Engineer: The target is a bacterial DUF2958 domain-containing protein: MKLMTQEIRRLLPPLDSPAGQGGDAVAYAKYFTPDSSWSWWAVSFDGEDTFFGLVQGLETELGYFSLAELQSLRGPMGLAVERDLYWRPQPLREIAPDLFRRDPTERNPPGDHPARSPHVPNPT

The starting antibody Fv is: VH: EVQLVESGGGLVQPGGSLRLSCAASGFLFYLFTMNWVRQAPGKGLEWVGQIGSPTKGYTTHYAESVKGRFTISRDDSKNSLYLQMNSLKTEDTAVYYCARDGFFSNSIFYWGQGTTVTVSS VL: DIVMTQTPLSLSVTPGQPASISCKSSQSLVAKYGRKLLNWVLQKPGQSPQRLIYEGSFRSSGVPDRFSGSGSGTDFTLKISRVEAEDVGVYYCMQNFDGYTFGQGTKLEIK

Predicted starting complex, target first:
């Protein structure tokens, strides 16, 4: 199964600082292990190999992950990573709200408006 | 549940050798970069080194203070991490932690309880 | 080796008050794509260390939202908006730009 398609490549903005969008950043692709509980959501891509996004397995983390590593990864029963064909783009806050909760007593001004404006096409 | 259990610590004389083990459970061990971190009595944390996952080619990196004396290895079929320590010095006396990076962050995320190494005459 | 310098080395805070810890590196920790390769770790008394912040400002899973990280280049800050009794321990910054290096630690106590 192809993890990177022409459509996903066109949807994914370039790698930028994720602090510019936080939980409002849109995940355009979801990958998962069919034989375990690991999932990856891709927010941005460098055009070559590196995604920025969310990984969920034992813990939920923001971070950078490799297309090549996902393509080579095998789960505990030897199954390859798959792309969720029914994924509808949605903000990271809807996937992992606890990571994007701001302390209500903290005066931490947003450093900037979102660094990019994703063009969200209609999903399936 | 994630567990990292270190063993093999003990008392050893300067110039001696010791092998530490770390048994991992509750996660897919072969996906993660693994680290050793130590803490001398009453002192701060000091990274010892790391070994990459199979997809990273099992590459190793060491702190300068231990390079050439310590060797990190792993056995993914046994979910185990190892530290071979040779030519031990008194300044190697510490609690040694087995530690797992986050999945992609190259940033130590989960820590074991530690095993104590004492290097003394 | 990249040298990591923390200030202050000791901090005594009244419960409910804010706290701030500074970490300075001997070189920039900003990598490709603006990544900030700086982490914050807490070691509570008698416990193993735990990661609080990674990538400069991302909270680890399970870390309360009163903890926040900021900064760029060579200057980074950990803030606790309201210190609680369970926050006592030693806080370390750690760079993961070239190998891993910890700061000296900042001991936080309740007064």
């Amino acid at each position: 199964m192809k993890l990177m398609t022409q459509e996903i490549r066109r949807l994914l903005p370039p790698l930028d600082s994720p602090a510019g969008q936080g939980g409002d950043a849109v995940a355009y692709a979801k990958y998962f292990t069919p034989d375990s509980s690991w999932s990856w959501w891709a927010v941005s891509f460098d055009g070559e190999d590196t995604f920025f996004g969310l990984v969920q397995g034992l813990e939920t983390e923001l971070g950078y992950f490799s297309l090549a590593e996902l393509q080579s990864l095998r789960g505990p029963m030897g199954l390859a990573v798959e792309r969720d064909l029914y994924w509808r783009p949605q903000p990271l806050r809807e996937i992992a709200p606890d990571l994007f909760r701001r302390d209500p007593t903290e005066r931490n001004p947003p450093g900037d408006h979102p660094a990019r404006s994703p063009h969200v096409p209609n999903p399936t | 549940e994630v567990q990292l259990v270190e063993s093999g610590g003990g008392l050893v004389q300067p110039g001696g050798s010791l092998r530490l083990s770390c048994a991992a459970s509750g996660f897919l061990f072969y996906l993660f970069t693994m680290n050793w971190v130590r803490q001398a009595p009453g002192k701060g944390l000091e990274w010892v080194g790391q070994i990459g996952s199979p997809t990273k080619g099992y590459t190793t990196h060491y702190a300068e203070s231990v390079k050439g004396r310590f060797t990190i290895s792993r056995d993914d079929s046994k979910n185990s991490l190892y530290l071979q320590m040779n030519s031990l010095k008194t300044e190697d006396t510490a609690v040694y932690y087995c530690a797992r990076d986050g999945f992609f962050s190259n940033s130590i995320f989960y820590w074991g309880q530690g095993t104590t190494v004492t290097v003394s005459s | 080796d990249i040298v990591m310098t923390q200030t202050p080395l000791s901090l005594s805070v009244t419960p409910g008050q804010p706290a701030s810890i500074s970490c300075k590196s001997s070189q920039s920790l900003v990598a490709k794509y603006g990544r900030k390769l700086l982490n914050w770790v807490l070691q509570k008394p008698g416990q193993s260390p735990q990661r609080l912040i990674y990538e400069g400002s991302f909270r680890s899973s399970g870390v309360p939202d009163r903890f926040s990280g900021s900064g760029s280049g060579t200057d980074f800050t950990l803030k606790i908006s309201r210190v609680e009794a369970e926050d006592v321990g030693v806080y370390y910054c750690m760079q993961n730009f070239d190998g891993y290096t910890f700061g000296q630690g900042t001991k936080l106590e309740i007064k």

Where does it sit?

Analyst: The heavy chain covers target Trp38, Val55 and Leu73, while the light chain reaches Leu15, Leu62 and Asp103. H: and L: mark the antibody chains, unprefixed positions are the target's, and numbering is sequential along each chain. All structures and outcomes here are model predictions rather than measurements.

Engineer: What comes of swapping H:Thr55 to Leu and H:Phe109 to Ser?

Analyst: The threonine grazes Glu69 and Ser72, and the phenylalanine rests against Glu59. The pair is computed to be favorable and gives the new parent sequence, on which further swaps build. H:Leu55 lies against Glu69, while H:Ser109 skims Glu59 and Glu61. Better helix packing may contribute, as may a polar group beside the acids.

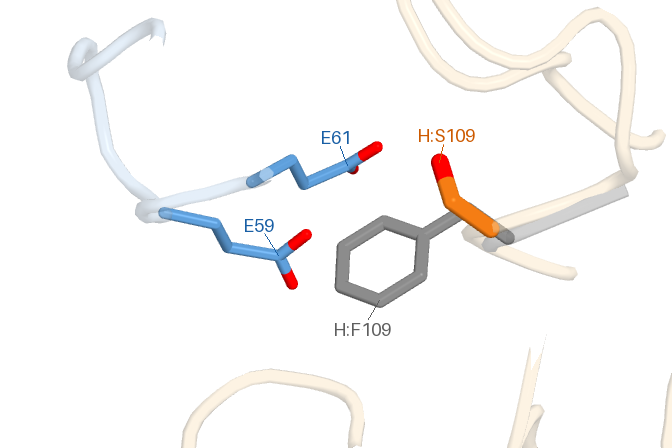
H:Phe109 to Ser near Glu59 and Glu61, with the old side chain gray, the new orange and target residues blue. The close-ups each come from a single predicted structure, whose polar contacts are dashed; the description keeps to bonds found in a majority of the models.

Engineer: And H:Leu31 to Met, H:Asp101 to Gly, H:Phe104 to Ala and L:Ala31 to Ile?

Analyst: H:Leu31 touches Leu73, H:Phe104 touches Trp40, Tyr64 and Phe65, and the others lack steady contacts. This step is predicted to be helpful, and all four swaps carry forward. H:Met31 adds Trp38. H:Ala104 nestles against Val55, Glu61 and Gly63, forming a backbone-to-backbone hydrogen bond with Tyr64. A smaller side chain may let the backbones meet, though its effect isn't isolated.

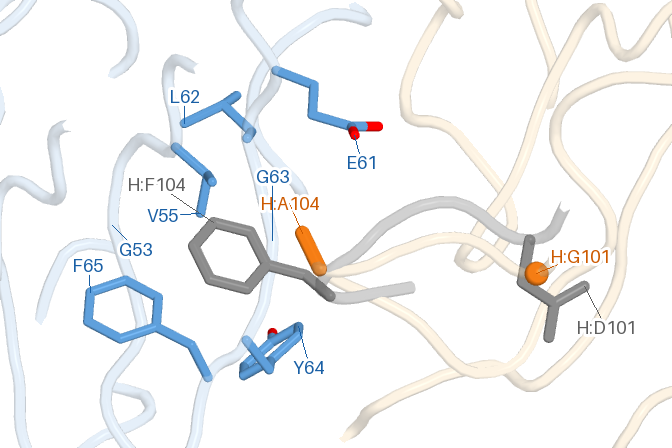
H:Phe104 to Ala and H:Asp101 to Gly, with Val55, Gly63 and Tyr64.

Engineer: What about H:Pro54 to Gln, H:Phe103 to Leu, H:Ala104 to Leu and L:Asp98 to Ser?

Analyst: H:Phe103 contacts Trp38, Trp40, Val55 and Leu73, H:Ala104 bonds to Tyr64, and the others have no regular partner. The set is expected to hurt badly. H:Leu103 keeps only Trp38, and H:Leu104 meets Tyr64 and Phe65 without the backbone bond, perhaps because its bulk holds the loop away.

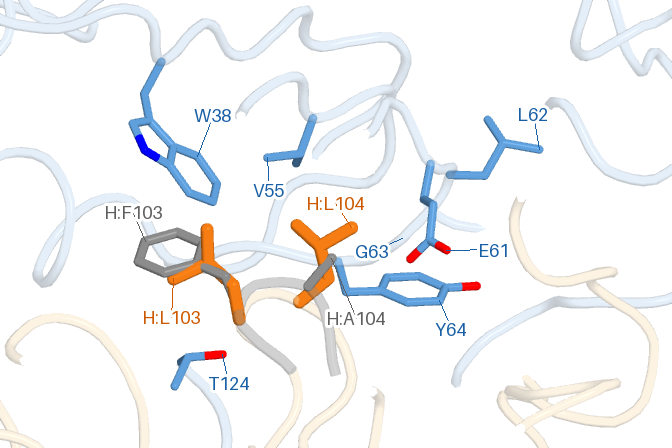
H:Ala104 to Leu and H:Phe103 to Leu, with Trp38 and Tyr64.

Engineer: How about H:Tyr30 to His with L:Phe58 to Tyr?

Analyst: H:Tyr30 hydrogen-bonds to the Arg74 backbone, and L:Phe58 lies against Phe52, Leu62 and Pro121. The prediction is that this is very harmful. Histidine preserves the bond, but L:Tyr58 retains only Leu62. Its hydroxyl may suit that greasy patch poorly.

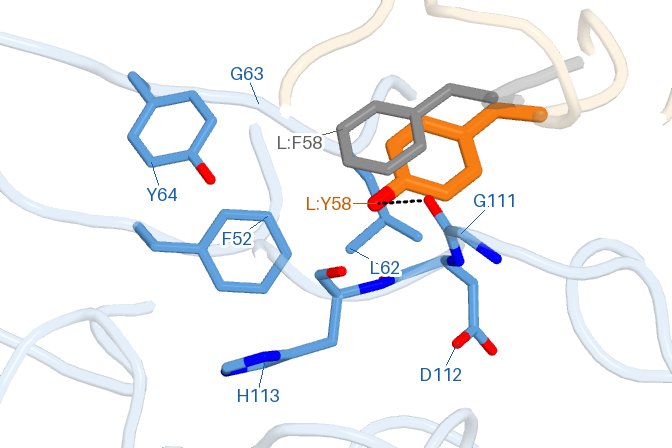
L:Phe58 to Tyr, with Phe52 and Leu62.

Engineer: And H:Phe32 to Tyr, H:Ala104 to Tyr, L:Arg35 to Ser and L:Arg59 to Asn?

Analyst: H:Phe32 touches Trp38, H:Ala104 and L:Arg35 engage Tyr64, and L:Arg59 brushes Arg101. Together the swaps are computed to be strongly unfavorable. No reliable placement emerges, so contacts cannot explain why.

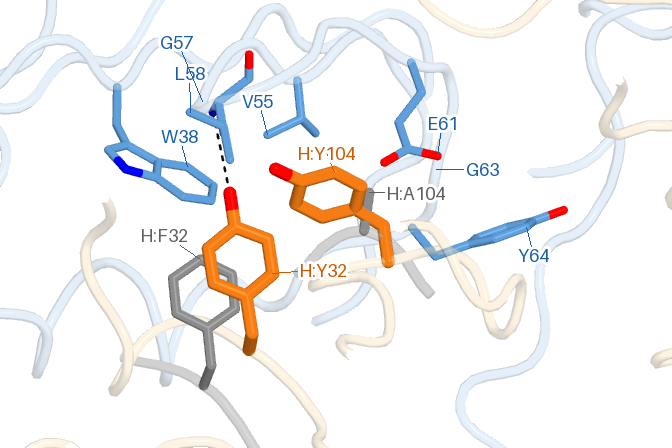
H:Ala104 to Tyr and H:Phe32 to Tyr, with Trp38, Val55 and Tyr64.

Engineer: What of H:Ala104 to Gln with L:Arg59 to Lys?

Analyst: The alanine holds the Tyr64 backbone, and the arginine just reaches Arg101. This pair is expected to hurt. Lysine finds no steady partner, while glutamine meets Tyr64 and Phe65 and bonds to the Ser66 backbone. That seems a poor trade for alanine's close fit.

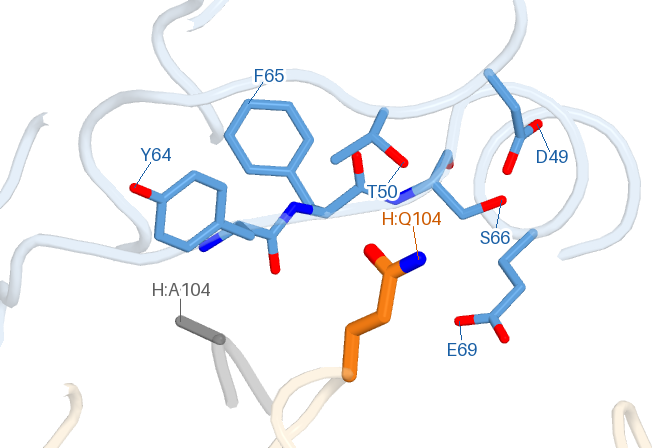
H:Ala104 to Gln near Tyr64, Phe65 and Ser66, with the old binder laid onto the new pose.

Engineer: And H:Arg100 to Leu with H:Ser105 to Asp?

Analyst: In the parent sequence, the arginine has no lasting contact and the serine grazes Tyr64. The step is predicted to be harmless but no improvement, so it isn't kept. Leucine skims Leu58 and aspartate skims Tyr64, probably too lightly to matter.

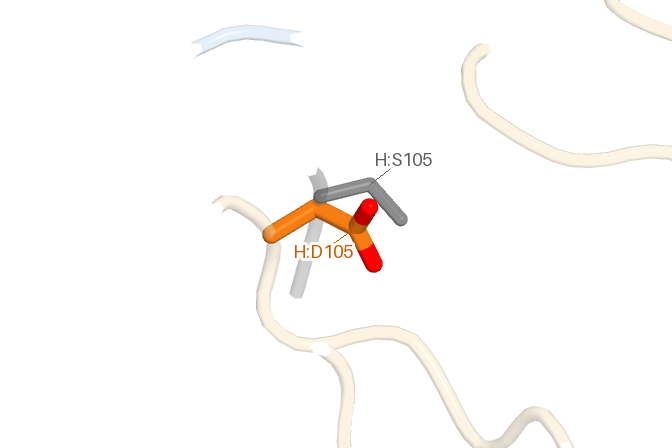
H:Ser105 to Asp, with no target residue close enough to draw.

Engineer: What about H:Ala104 to Gln with L:Tyr33 to Lys?

Analyst: The alanine sits against Val55, Glu61 and Gly63, the tyrosine against Leu15, Asp16 and Asp46. This combination is computed to be highly unfavorable, with no trustworthy pose. It fares worse than the earlier glutamine pairing, hinting that the tyrosine matters.

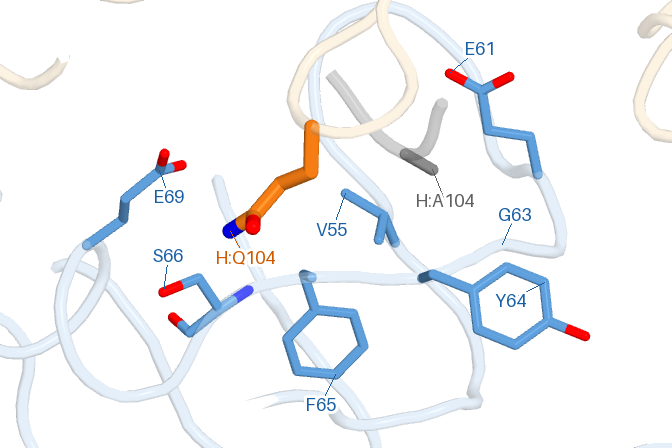
H:Ala104 to Gln near Val55 and Tyr64, with the variant laid onto the earlier pose.

Engineer: And H:Met31 to Leu, H:Phe103 to Leu, H:Ala104 to Phe and L:Phe58 to Asn?

Analyst: The heavy-chain trio covers Trp38, Val55 and Leu73, while L:Phe58 covers Phe52 and Leu62. These swaps are predicted to be severely harmful. The antibody's position is uncertain, so disrupted hydrophobic packing is only a guess.

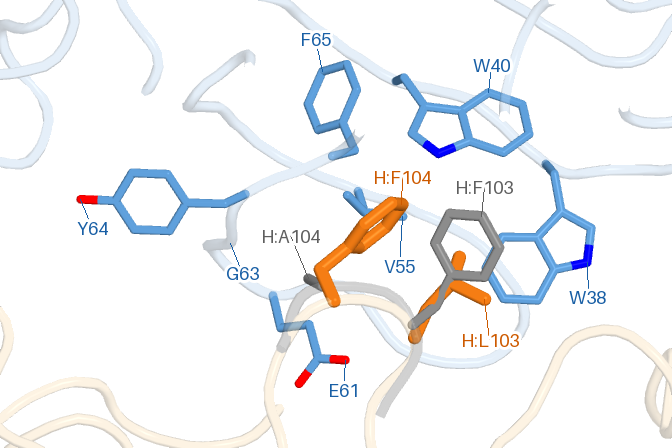
H:Ala104 to Phe and H:Phe103 to Leu, with Trp38, Trp40 and Val55.

Engineer: How about H:Phe103 to Ser with L:Asn96 to Thr?

Analyst: The ring spans Trp38, Trp40, Val55 and Leu73, whereas the asparagine has no stable contact. The pair is expected to help, and both swaps join the parent sequence. H:Ser103 keeps Trp38 and hydrogen-bonds to Glu61, while L:Thr96 stays unengaged. A hydroxyl paired with that acid may outweigh the lost packing, although the threonine could contribute indirectly.

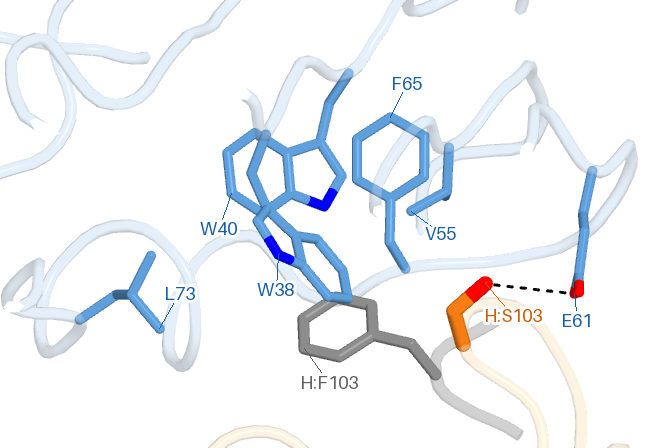
H:Phe103 to Ser, with Trp38, Trp40 and Glu61.

Engineer: What of H:Gly26 to Ser, H:Tyr30 to Ile, L:Lys32 to Ser and L:Tyr54 to Arg?

Analyst: The glycine brushes Leu58, the lysine lacks a steady partner, and the tyrosines bond to the Arg74 and Leu62 backbones respectively. The result is computed to be very unfavorable. In a different pose, H:Ser26 loses contact, H:Ile30 grazes Leu73 and Arg74, and L:Ser32 bonds to Asp16. L:Arg54 forms a salt bridge with Glu59 and bonds to the Thr60 backbone. These links apparently cannot replace those of the tyrosines.

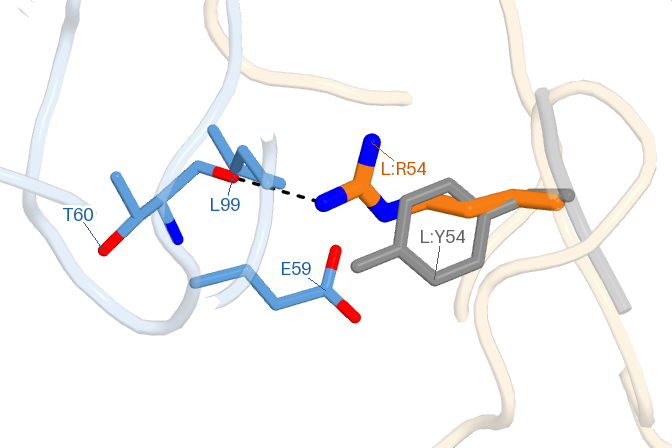
L:Tyr54 to Arg near Glu59 and Thr60, with the old binder laid onto the new pose.

Engineer: And H:Ser103 to Met, H:Ala104 to Gly, L:Lys32 to Trp and L:Ser61 to Tyr?

Analyst: H:Ser103 bonds to Glu61 and H:Ala104 to Tyr64, while L:Lys32 is unengaged and L:Ser61 touches Glu59. This step is expected to hurt greatly. Without a dependable pose, the cause stays open.

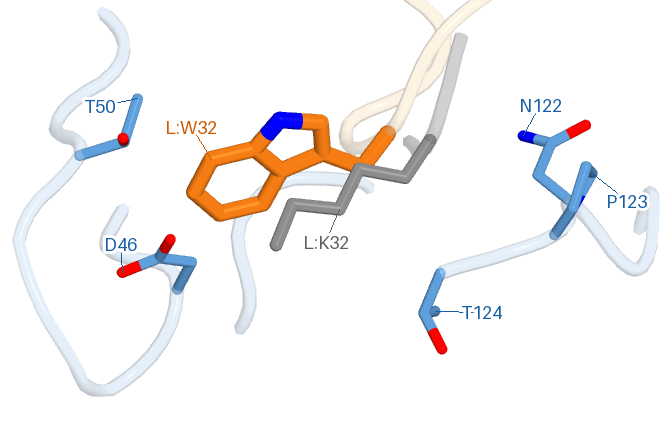
L:Lys32 to Trp near Asp46 and Asn122, with the variant laid onto the earlier pose.

Engineer: What about H:Gly52 to Arg, H:Ser103 to Thr, H:Ala104 to Leu and H:Ile108 to Val?

Analyst: Only the serine and alanine make steady contacts, including Glu61 and Tyr64. The set is predicted to be very harmful. H:Arg52 skims Asn122 and H:Val108 stays clear. H:Thr103 and H:Leu104 both engage Val55 and Glu61, but the Tyr64 bond disappears and H:Leu55 loses its packing. Added bulk may be displacing the heavy chain.

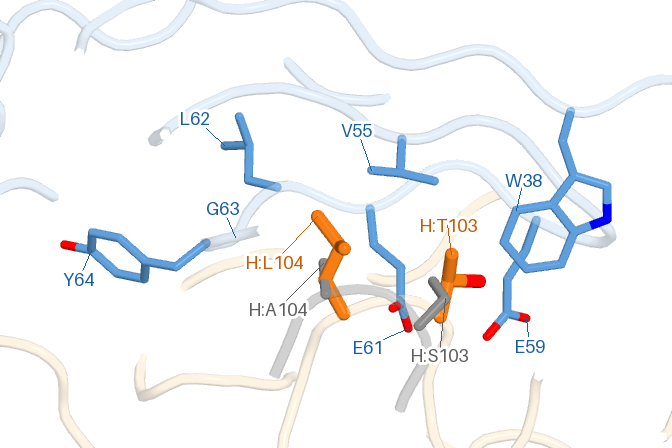
H:Ala104 to Leu and H:Ser103 to Thr, with Val55, Glu61 and Tyr64.

Engineer: And H:Phe32 to Ile with L:Ser61 to Phe?

Analyst: The originals touch Trp38 and Glu59 respectively. The change is computed to be unfavorable. The pose shifts, yet both replacements keep those partners, so the contacts offer little explanation.

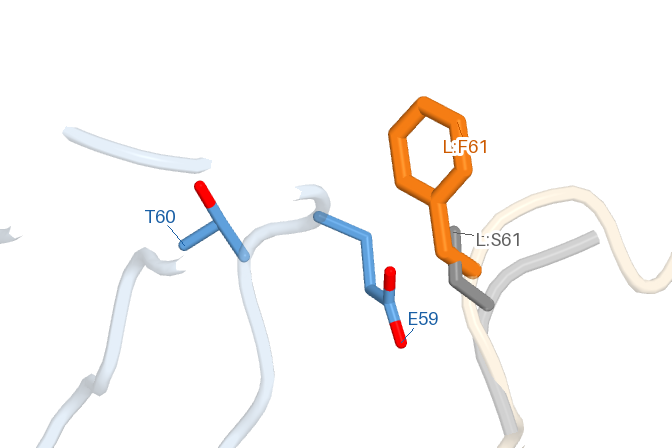
L:Ser61 to Phe, with Glu59 and Thr60.

Engineer: How about H:Leu28 to Phe with L:Tyr33 to Asp?

Analyst: The leucine rests on Trp38 and Pro76, the tyrosine on Leu15 and Asp46. These swaps are expected to hurt considerably. H:Phe28 adds Ser36, but L:Asp33 instead meets Ser117, His119 and Val120. Repulsion from Asp46 and loss of the ring are plausible causes.

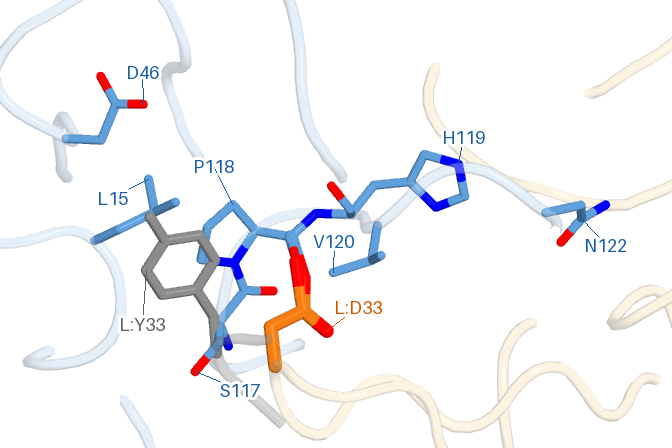
L:Tyr33 to Asp, with Leu15, Asp46 and His119.

Engineer: Which design comes out best overall?

Analyst: The one carrying H:Met31, H:Leu55, H:Gly101, H:Ser103, H:Ala104, H:Ser109, L:Ile31 and L:Thr96. It is computed to be far more favorable than the start, with a confidently predicted interface: VH: EVQLVESGGGLVQPGGSLRLSCAASGFLFYMFTMNWVRQAPGKGLEWVGQIGSPLKGYTTHYAESVKGRFTISRDDSKNSLYLQMNSLKTEDTAVYYCARGGSASNSISYWGQGTTVTVSS VL: DIVMTQTPLSLSVTPGQPASISCKSSQSLVIKYGRKLLNWVLQKPGQSPQRLIYEGSFRSSGVPDRFSGSGSGTDFTLKISRVEAEDVGVYYCMQTFDGYTFGQGTKLEIK

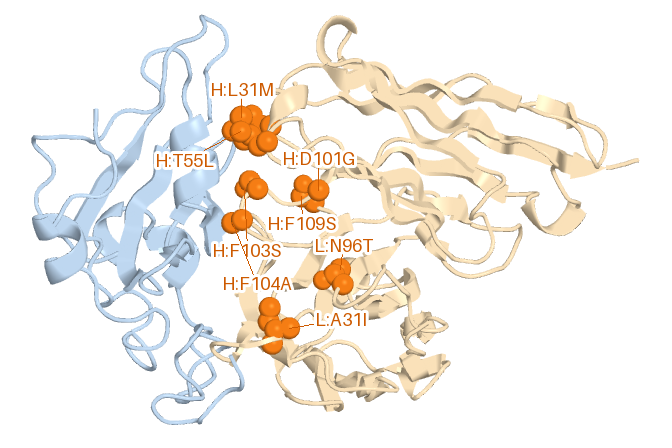
The final complex, with the target pale blue, the binder pale orange and side chains that differ from the start as orange spheres.

Engineer: So what does this target want from a binder?

Analyst: The predictions favor small residues in the third heavy-chain loop: H:Ser103 offering Glu61 a hydroxyl, and H:Ala104 pairing backbones with Tyr64. Around them, they favor hydrophobic H:Met31, H:Phe32 and H:Leu55 over Trp38 and Leu73, aromatic L:Tyr33 against Leu15, and L:Phe58 against Phe52 and Leu62. H:Tyr30 and L:Tyr54 bond to the target's backbone, while H:Lys56, L:Arg51 and L:Arg82 pair with Glu69, Glu61 and Asp103, though those salt bridges go untested.

The predictions argue against enlarging H:Ala104, putting a charge at L:Tyr33 or L:Tyr54, or making L:Phe58 more polar. Every step combines swaps, so each single-position preference remains an inference.